Target, a NIPSNAP family protein from Pseudomonadota (possibly a single domain of it): MSAAGARRHLRWRASLGVRCRRRGSPPWRSEIGELGRIVVLRGFEHADELQQERRRALMSDGPFNIGGHDVGITMESHALFPFLREITPMKLGRFYELRRYWLKPAGLAPTIAAWKEAVGPAEAYTSHLVANMYAIDGPPRITHIWGFASLEERMTLRARHYAEGLWPPKGGPQQIEQATSTICLPEAWSPLC

Starting binder, a 122-residue nanobody: QVQLVETGGGLVQAGGSLRLSCAASGNIFSILMMGWYRQAPGKQRELVAAIESDGIADYADSVQGRFTISRDNAKNAVYLQMNSLTPEDTAVYFCNAIISSRSDPDKYGQYWGQGTQVTVSS

The site spans helix, strand and loop. A helical stretch of the target offers Met155, Ala159, Tyr162 and Ala163 to the nanobody's hydrophobic side chains, while target Arg23, Arg99, Arg154 and Arg158 meet acidic residues in CDR2, the second of the nanobody's three binding loops. Residues are numbered sequentially along each chain, not by an antibody scheme.

All structures and outcomes here are computed rather than measured, with each change in binding reflecting how a structure prediction model rates the interface. Every variant is made from, and compared with, the best design so far: the incumbent.

## Glutamate 52 to glycine

Q: What happens when CDR2 loses a side chain, through glutamate 52 to glycine?

A: The substitution is predicted to weaken binding sharply. Binder Glu52 forms salt bridges with target Arg99 and Arg158, and glycine has nothing to offer either. The model can no longer place the nanobody with confidence, so the starting design remains the incumbent.

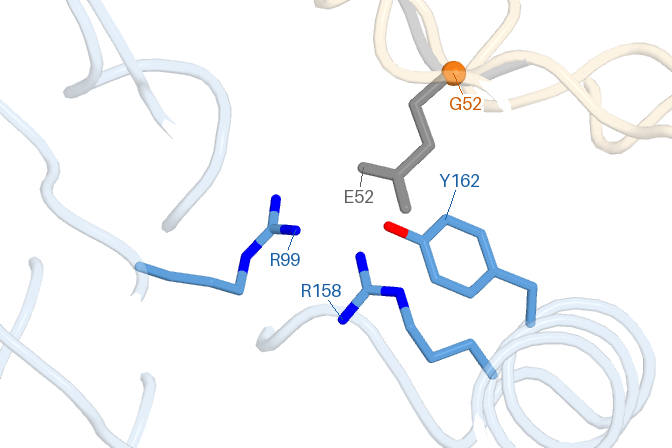
Glutamate 52 to glycine, laid onto the incumbent's pose, with the old side chain in gray, the new residue in orange and target Arg99, Arg158 and Tyr162 in blue. Dashes in these pictures mark polar contacts in a single prediction; some don't hold up in repeat predictions, and the text doesn't count them.

## Tyrosine 59 to arginine

Q: What does tyrosine 59 to arginine, an added positive charge in CDR2, do?

A: Predicted binding is essentially unchanged, and the incumbent stays. Binder Tyr59 only grazes target Met155, and arginine finds no consistent partner, so little appears to be lost or gained.

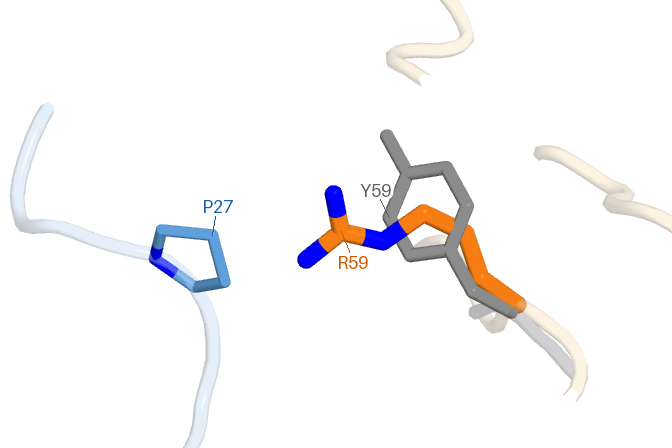
Tyrosine 59 to arginine, with target Pro27 drawn and the old binder laid onto the new pose.

## Glutamate 52 to threonine

Q: How does glutamate 52 to threonine, a small polar replacement, fare?

A: The predicted effect is negative, and the variant is dropped. Its binding pose is uncertain. Threonine can form hydrogen bonds, but it is short and neutral, probably a poor stand-in for a carboxylate that reaches target Arg99 and Arg158.

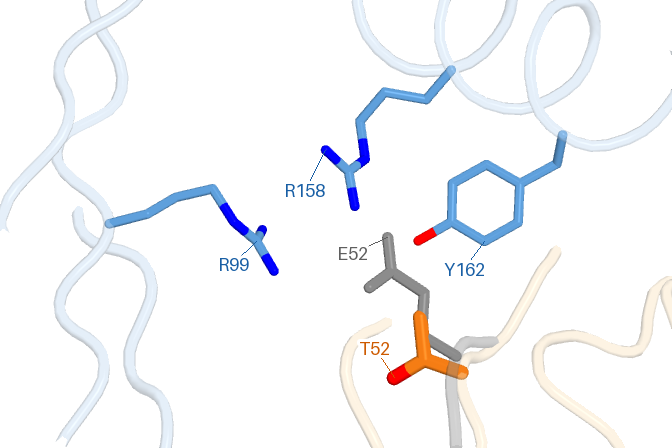
Glutamate 52 to threonine, laid onto the incumbent's pose, with target Arg99, Arg158 and Tyr162.

## Isoleucine 98 to tryptophan

Q: What comes of enlarging a CDR3 side chain, with isoleucine 98 to tryptophan?

A: The modelled interaction gets much weaker, so isoleucine stays. Binder Ile98 rests against Tyr162 and Ala163 on the target helix, whereas the variant has no dependable pose. The broad indole ring may simply need more room than this spot provides.

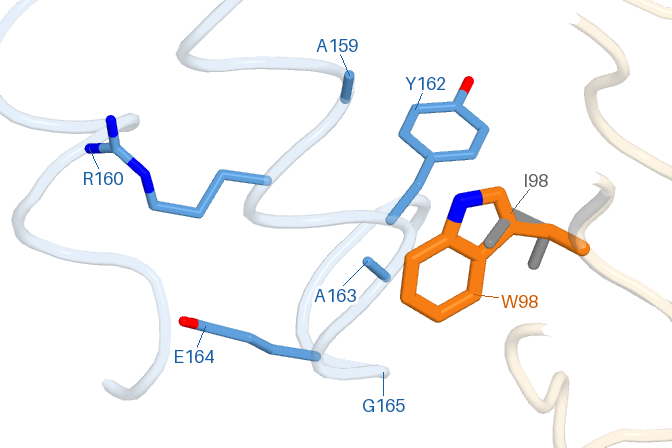
Isoleucine 98 to tryptophan, laid onto the incumbent's pose, with target residues including Ala159, Tyr162 and Ala163.

## Glutamine 110 to tyrosine

Q: And glutamine 110 to tyrosine, also in CDR3?

A: This is predicted to diminish binding greatly and is not kept. Binder Gln110 merely brushes target Ala163, yet with tyrosine the model cannot settle on a pose. So faint a contact does not explain the loss, though a rigid ring could be hard to fit beside the helix.

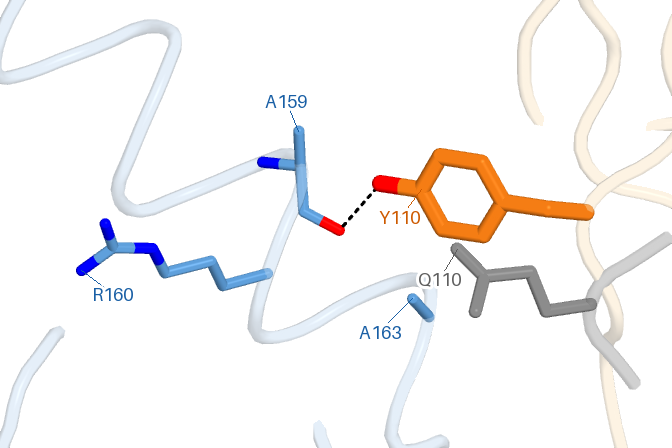
Glutamine 110 to tyrosine, with target Ala159, Arg160 and Ala163.

## Alanine 57 to proline

Q: How does CDR2 respond to alanine 57 to proline?

A: Predicted binding weakens, and the incumbent holds. Binder Ala57 has a backbone hydrogen bond with target Arg23, while the variant's placement is unreliable. Proline lacks an amide hydrogen and restricts the backbone, and either property could disturb that bond.

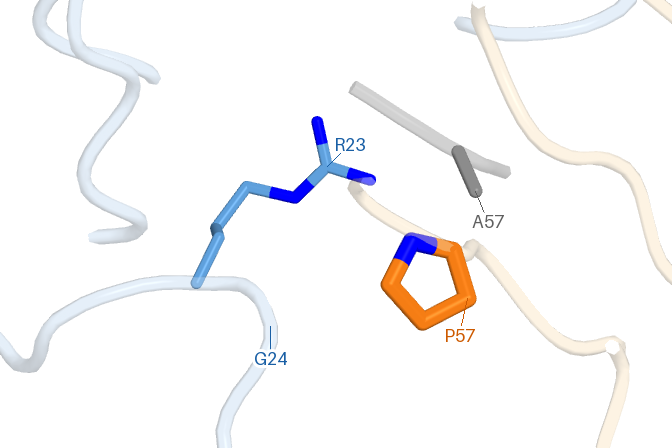
Alanine 57 to proline, with target Arg23 and Gly24.

## Aspartate 106 to asparagine

Q: What follows from aspartate 106 to asparagine, which removes a charge from CDR3?

A: It is predicted to boost binding greatly, and this variant becomes the incumbent. Binder Asp106 hydrogen-bonds to target Gln174, whereas Asn106 only skims target Lys170 and Gly171.

The gains appear elsewhere. Binder Tyr108 now hydrogen-bonds to the backbone of target Pro168 and leans on Lys170, and binder Asp54 meets target Ala179. The neutral amide may let CDR3 settle more comfortably against this target loop.

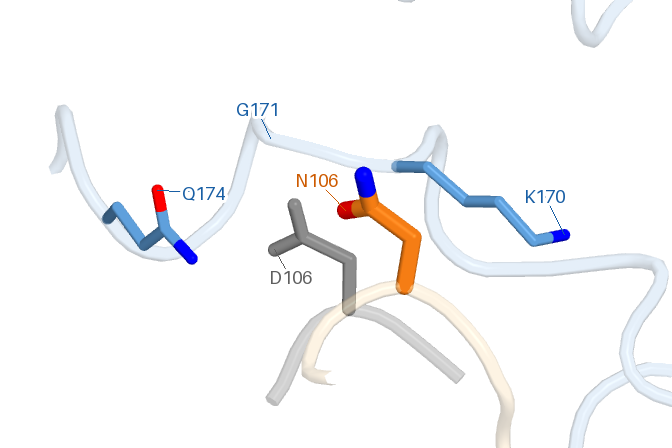
Aspartate 106 to asparagine, with target Lys170, Gly171 and Gln174.

## Glutamate 52 to isoleucine

Q: With Asn106 in place, what does the hydrophobic substitution glutamate 52 to isoleucine do?

A: The predicted effect is strongly negative, so glutamate stays. No trustworthy pose emerges. A hydrocarbon side chain cannot form the salt bridges to target Arg99 and Arg158, and would probably leave those charges poorly compensated.

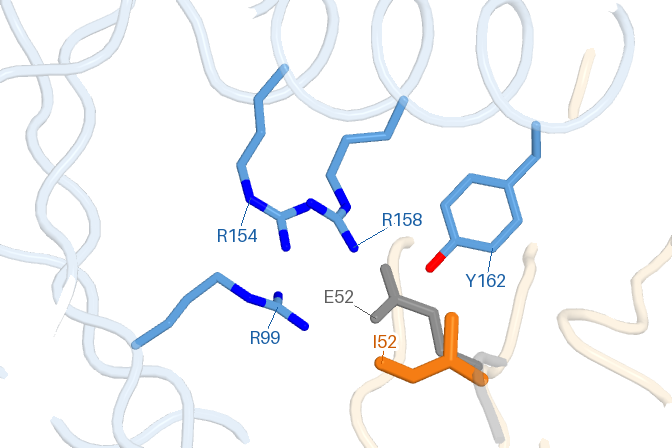
Glutamate 52 to isoleucine, laid onto the incumbent's pose, with target Arg99, Arg154, Arg158 and Tyr162.

## Asparagine 106 to tyrosine

Q: What about asparagine 106 to tyrosine, still neutral but larger?

A: The modelled interaction becomes far weaker, and Asn106 is retained. Tyrosine lies against target Gln174 instead of brushing Lys170 and Gly171, and the nanobody shifts. Binder Tyr108 loses its hold on target Pro168 and Lys170, and binder Asp54 leaves target Ala179. The contacts that arrived with asparagine are gone, suggesting that size matters here as well as charge.

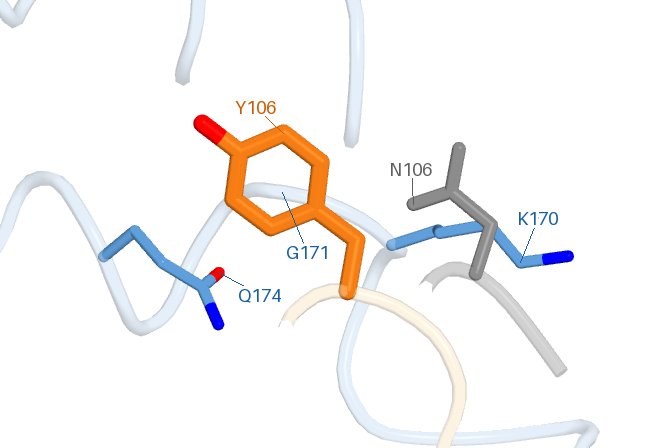
Asparagine 106 to tyrosine, with target Lys170, Gly171 and Gln174.

## Methionine 33 to phenylalanine

Q: In CDR1, what is the effect of methionine 33 to phenylalanine?

A: Predicted binding stays about level, leaving the incumbent in place. Both side chains sit against target Ala159 and Tyr162, so the ring seems to do the job methionine already does.

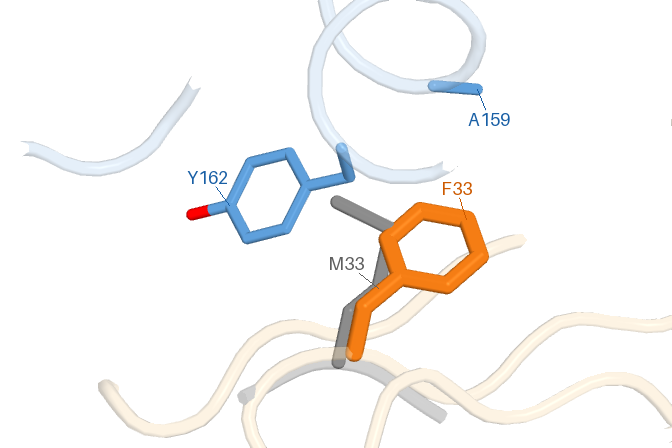
Methionine 33 to phenylalanine, with target Ala159 and Tyr162.

## Isoleucine 56 to methionine

Q: How does isoleucine 56 to methionine, an exchange of hydrophobic side chains in CDR2, turn out?

A: It is predicted to weaken binding severely and is discarded. In the incumbent, Ile56 nestles against target Arg23 and Ser181, but the variant cannot be placed reliably. Isoleucine's compact, branched shape may provide a fit that flexible methionine cannot.

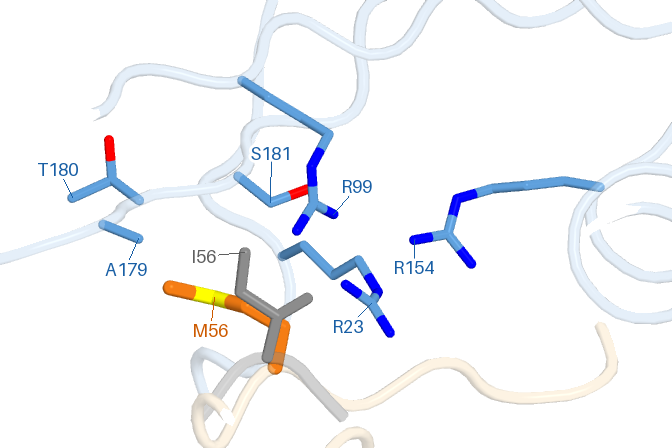
Isoleucine 56 to methionine, with target residues including Arg23, Ala179, Thr180 and Ser181.

## Glutamate 52 to glutamine

Q: What does glutamate 52 to glutamine, similar in shape but uncharged, do?

A: The modelled interaction gets much weaker, and the incumbent stands. The pose again becomes uncertain. Because glutamine matches glutamate's reach and can still hydrogen-bond, this is the clearest hint that target Arg99 and Arg158 call for the negative charge itself.

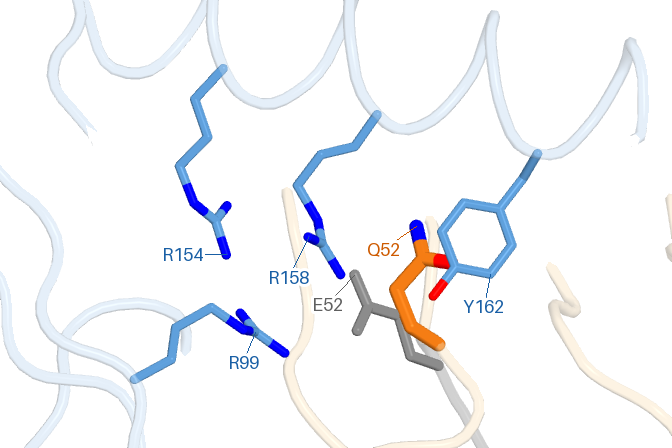
Glutamate 52 to glutamine, with target Arg99, Arg154, Arg158 and Tyr162.

## Tyrosine 59 to histidine

Q: How does a smaller ring fare, with tyrosine 59 to histidine?

A: The predicted effect is positive, and His59 joins Asn106 in the incumbent. Like tyrosine, histidine makes only glancing contact with target Met155, so local contacts do not explain the gain. Elsewhere, binder Tyr108 picks up target Trp167, which may point to an indirect effect.

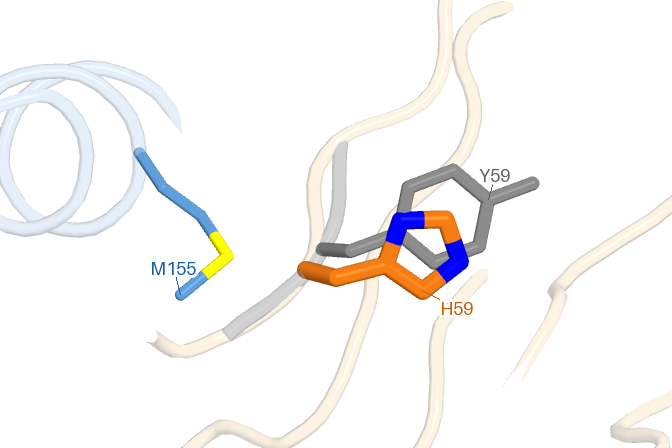
Tyrosine 59 to histidine, with target Met155.

## Methionine 33 to leucine

Q: What does methionine 33 to leucine do on this background?

A: There is no appreciable change in predicted binding, and methionine stays. Leucine covers the same target residues, Ala159 and Tyr162. Binder Glu52 gains a salt bridge to target Arg154, a reminder that an extra contact need not improve a design.

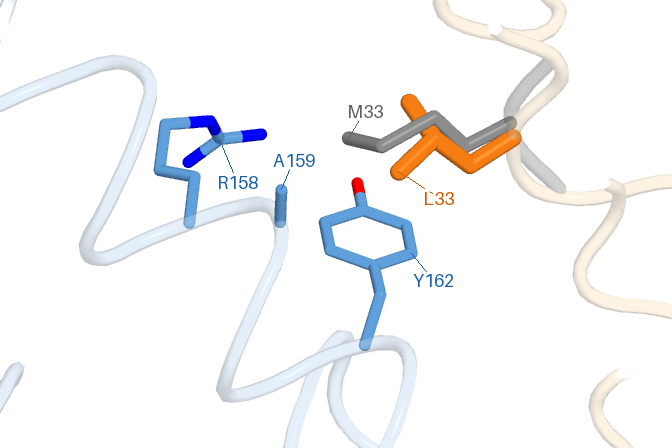
Methionine 33 to leucine, with target Arg158, Ala159 and Tyr162.

## Aspartate 58 to arginine

Q: What happens when aspartate 58 to arginine reverses a charge in CDR2?

A: The reversal is predicted to diminish binding sharply and is not carried forward. Binder Asp58 forms salt bridges with target Arg23 and Arg154 and touches Met155. Arginine keeps the Met155 contact and pairs with target Glu152 instead, but the pose moves.

Despite some new contacts, binder Glu52 loses target Arg99, binder Met33 loses target Tyr162, and binder Leu47 loses target Met155. Repulsion from the target's arginines plausibly drives the shift.

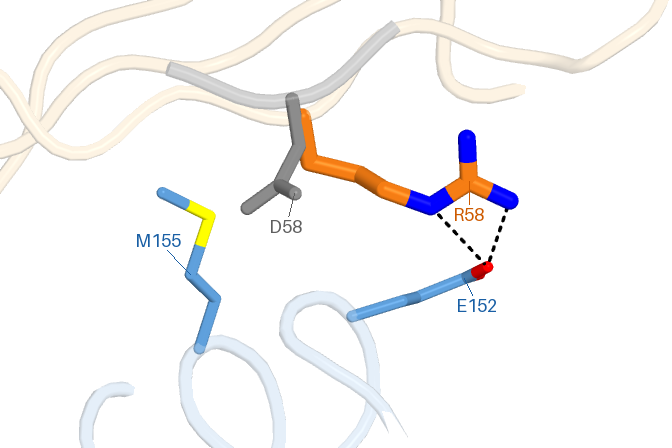
Aspartate 58 to arginine, with target Glu152 and Met155 and the old binder laid onto the new pose.

## Phenylalanine 29 to tryptophan

Q: What does phenylalanine 29 to tryptophan, a larger aromatic in CDR1, do?

A: The modelled interaction holds roughly steady, and the incumbent is unchanged. Either ring only just reaches target Gln174, so the added bulk apparently goes unused.

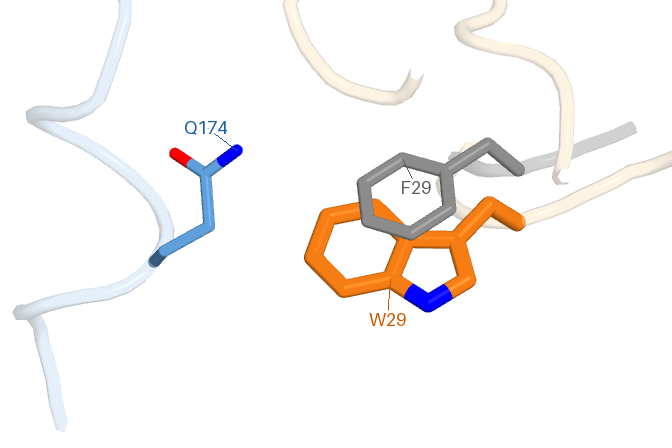
Phenylalanine 29 to tryptophan, with target Gln174.

## Aspartate 54 to phenylalanine

Q: What comes of aspartate 54 to phenylalanine, trading a CDR2 charge for a ring?

A: It is predicted to strengthen binding, making this variant the incumbent. Binder Asp54 has a salt bridge with target Arg99 and touches Ala179. Phe54 gives up the bridge but lies along target Ile176, Glu177, Gln178 and Ala179. Binder Asn106 also gains hydrogen bonds to target Gln174 and the Gly171 backbone. Broader packing seems to outweigh the lost charge, perhaps because binder Glu52 still pairs with Arg99.

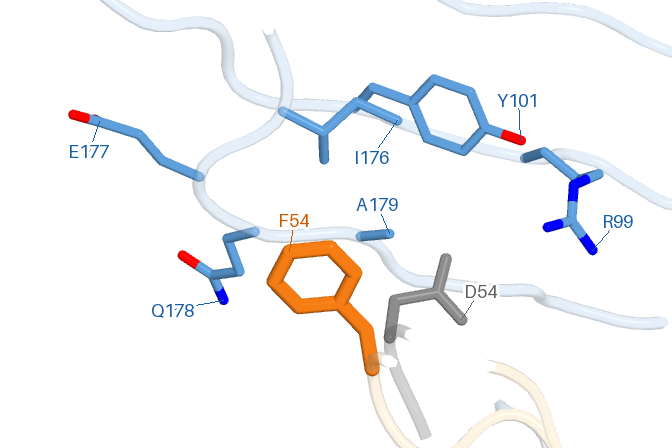
Aspartate 54 to phenylalanine, with target Arg99, Tyr101 and Ile176 through Ala179.

## Methionine 33 to leucine, with Phe54

Q: How does methionine 33 to leucine fare now that the binder carries Phe54?

A: The predicted effect is again about neutral, so Met33 stays. Leucine preserves the packing against target Ala159 and Tyr162, a patch that appears to accept several hydrophobic shapes.

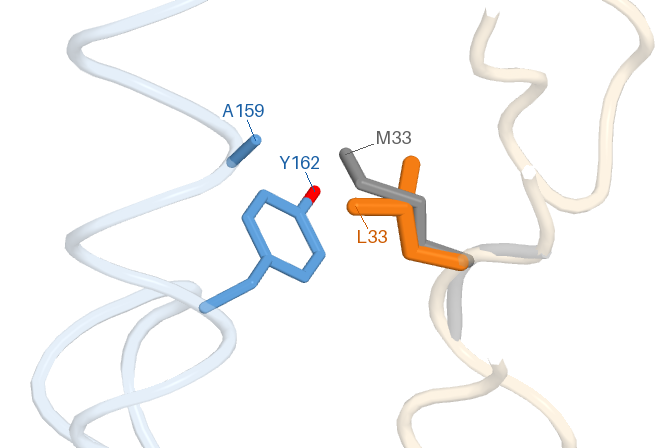
Methionine 33 to leucine, with target Ala159 and Tyr162.

## What the target wants

The best design combines aspartate 106 to asparagine, tyrosine 59 to histidine and aspartate 54 to phenylalanine. It is predicted to bind far more strongly than the starting nanobody, and its interface is modelled with confidence.

Final sequence: QVQLVETGGGLVQAGGSLRLSCAASGNIFSILMMGWYRQAPGKQRELVAAIESFGIADHADSVQGRFTISRDNAKNAVYLQMNSLTPEDTAVYFCNAIISSRSDPNKYGQYWGQGTQVTVSS

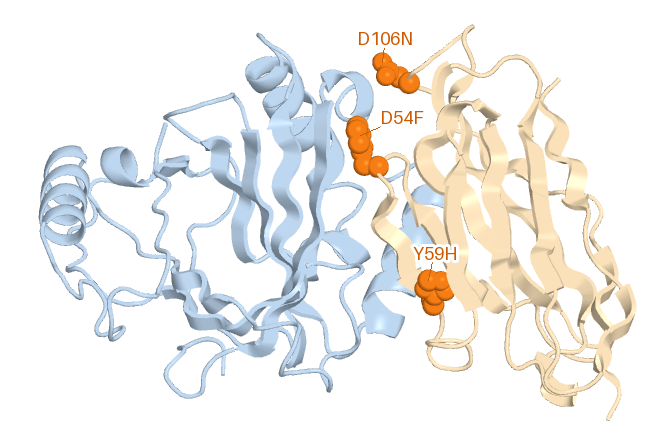
The whole final complex, with the target in pale blue, the binder in pale orange and the side chains that differ from the start as orange spheres.

The predictions favor acidic side chains at binder positions 52 and 58: Glu52 for target Arg99 and Arg158, and Asp58 for target Arg23 and Arg154. Between them, they favor aromatic Phe54 and branched Ile56 against the target strand, with Ala57 keeping its backbone hydrogen bond. Histidine is preferred at 59, for reasons that remain unclear.

Against the target helix, binder Leu32, Met33, Leu47 and Ile98 supply hydrophobic packing, and leucine or phenylalanine serves about equally well at 33. At the neighboring target loop, the predictions favor small, neutral, polar Asn106, with binder Tyr108 lying against target Trp167, Pro168 and Lys170.

They disfavor removing the charge at binder position 52 or reversing it at 58, methionine at 56, proline at 57, and the large aromatics tried at 98, 106 and 110. Added bulk is predicted to help only at 54, where the ring finds a stretch of target to lie along.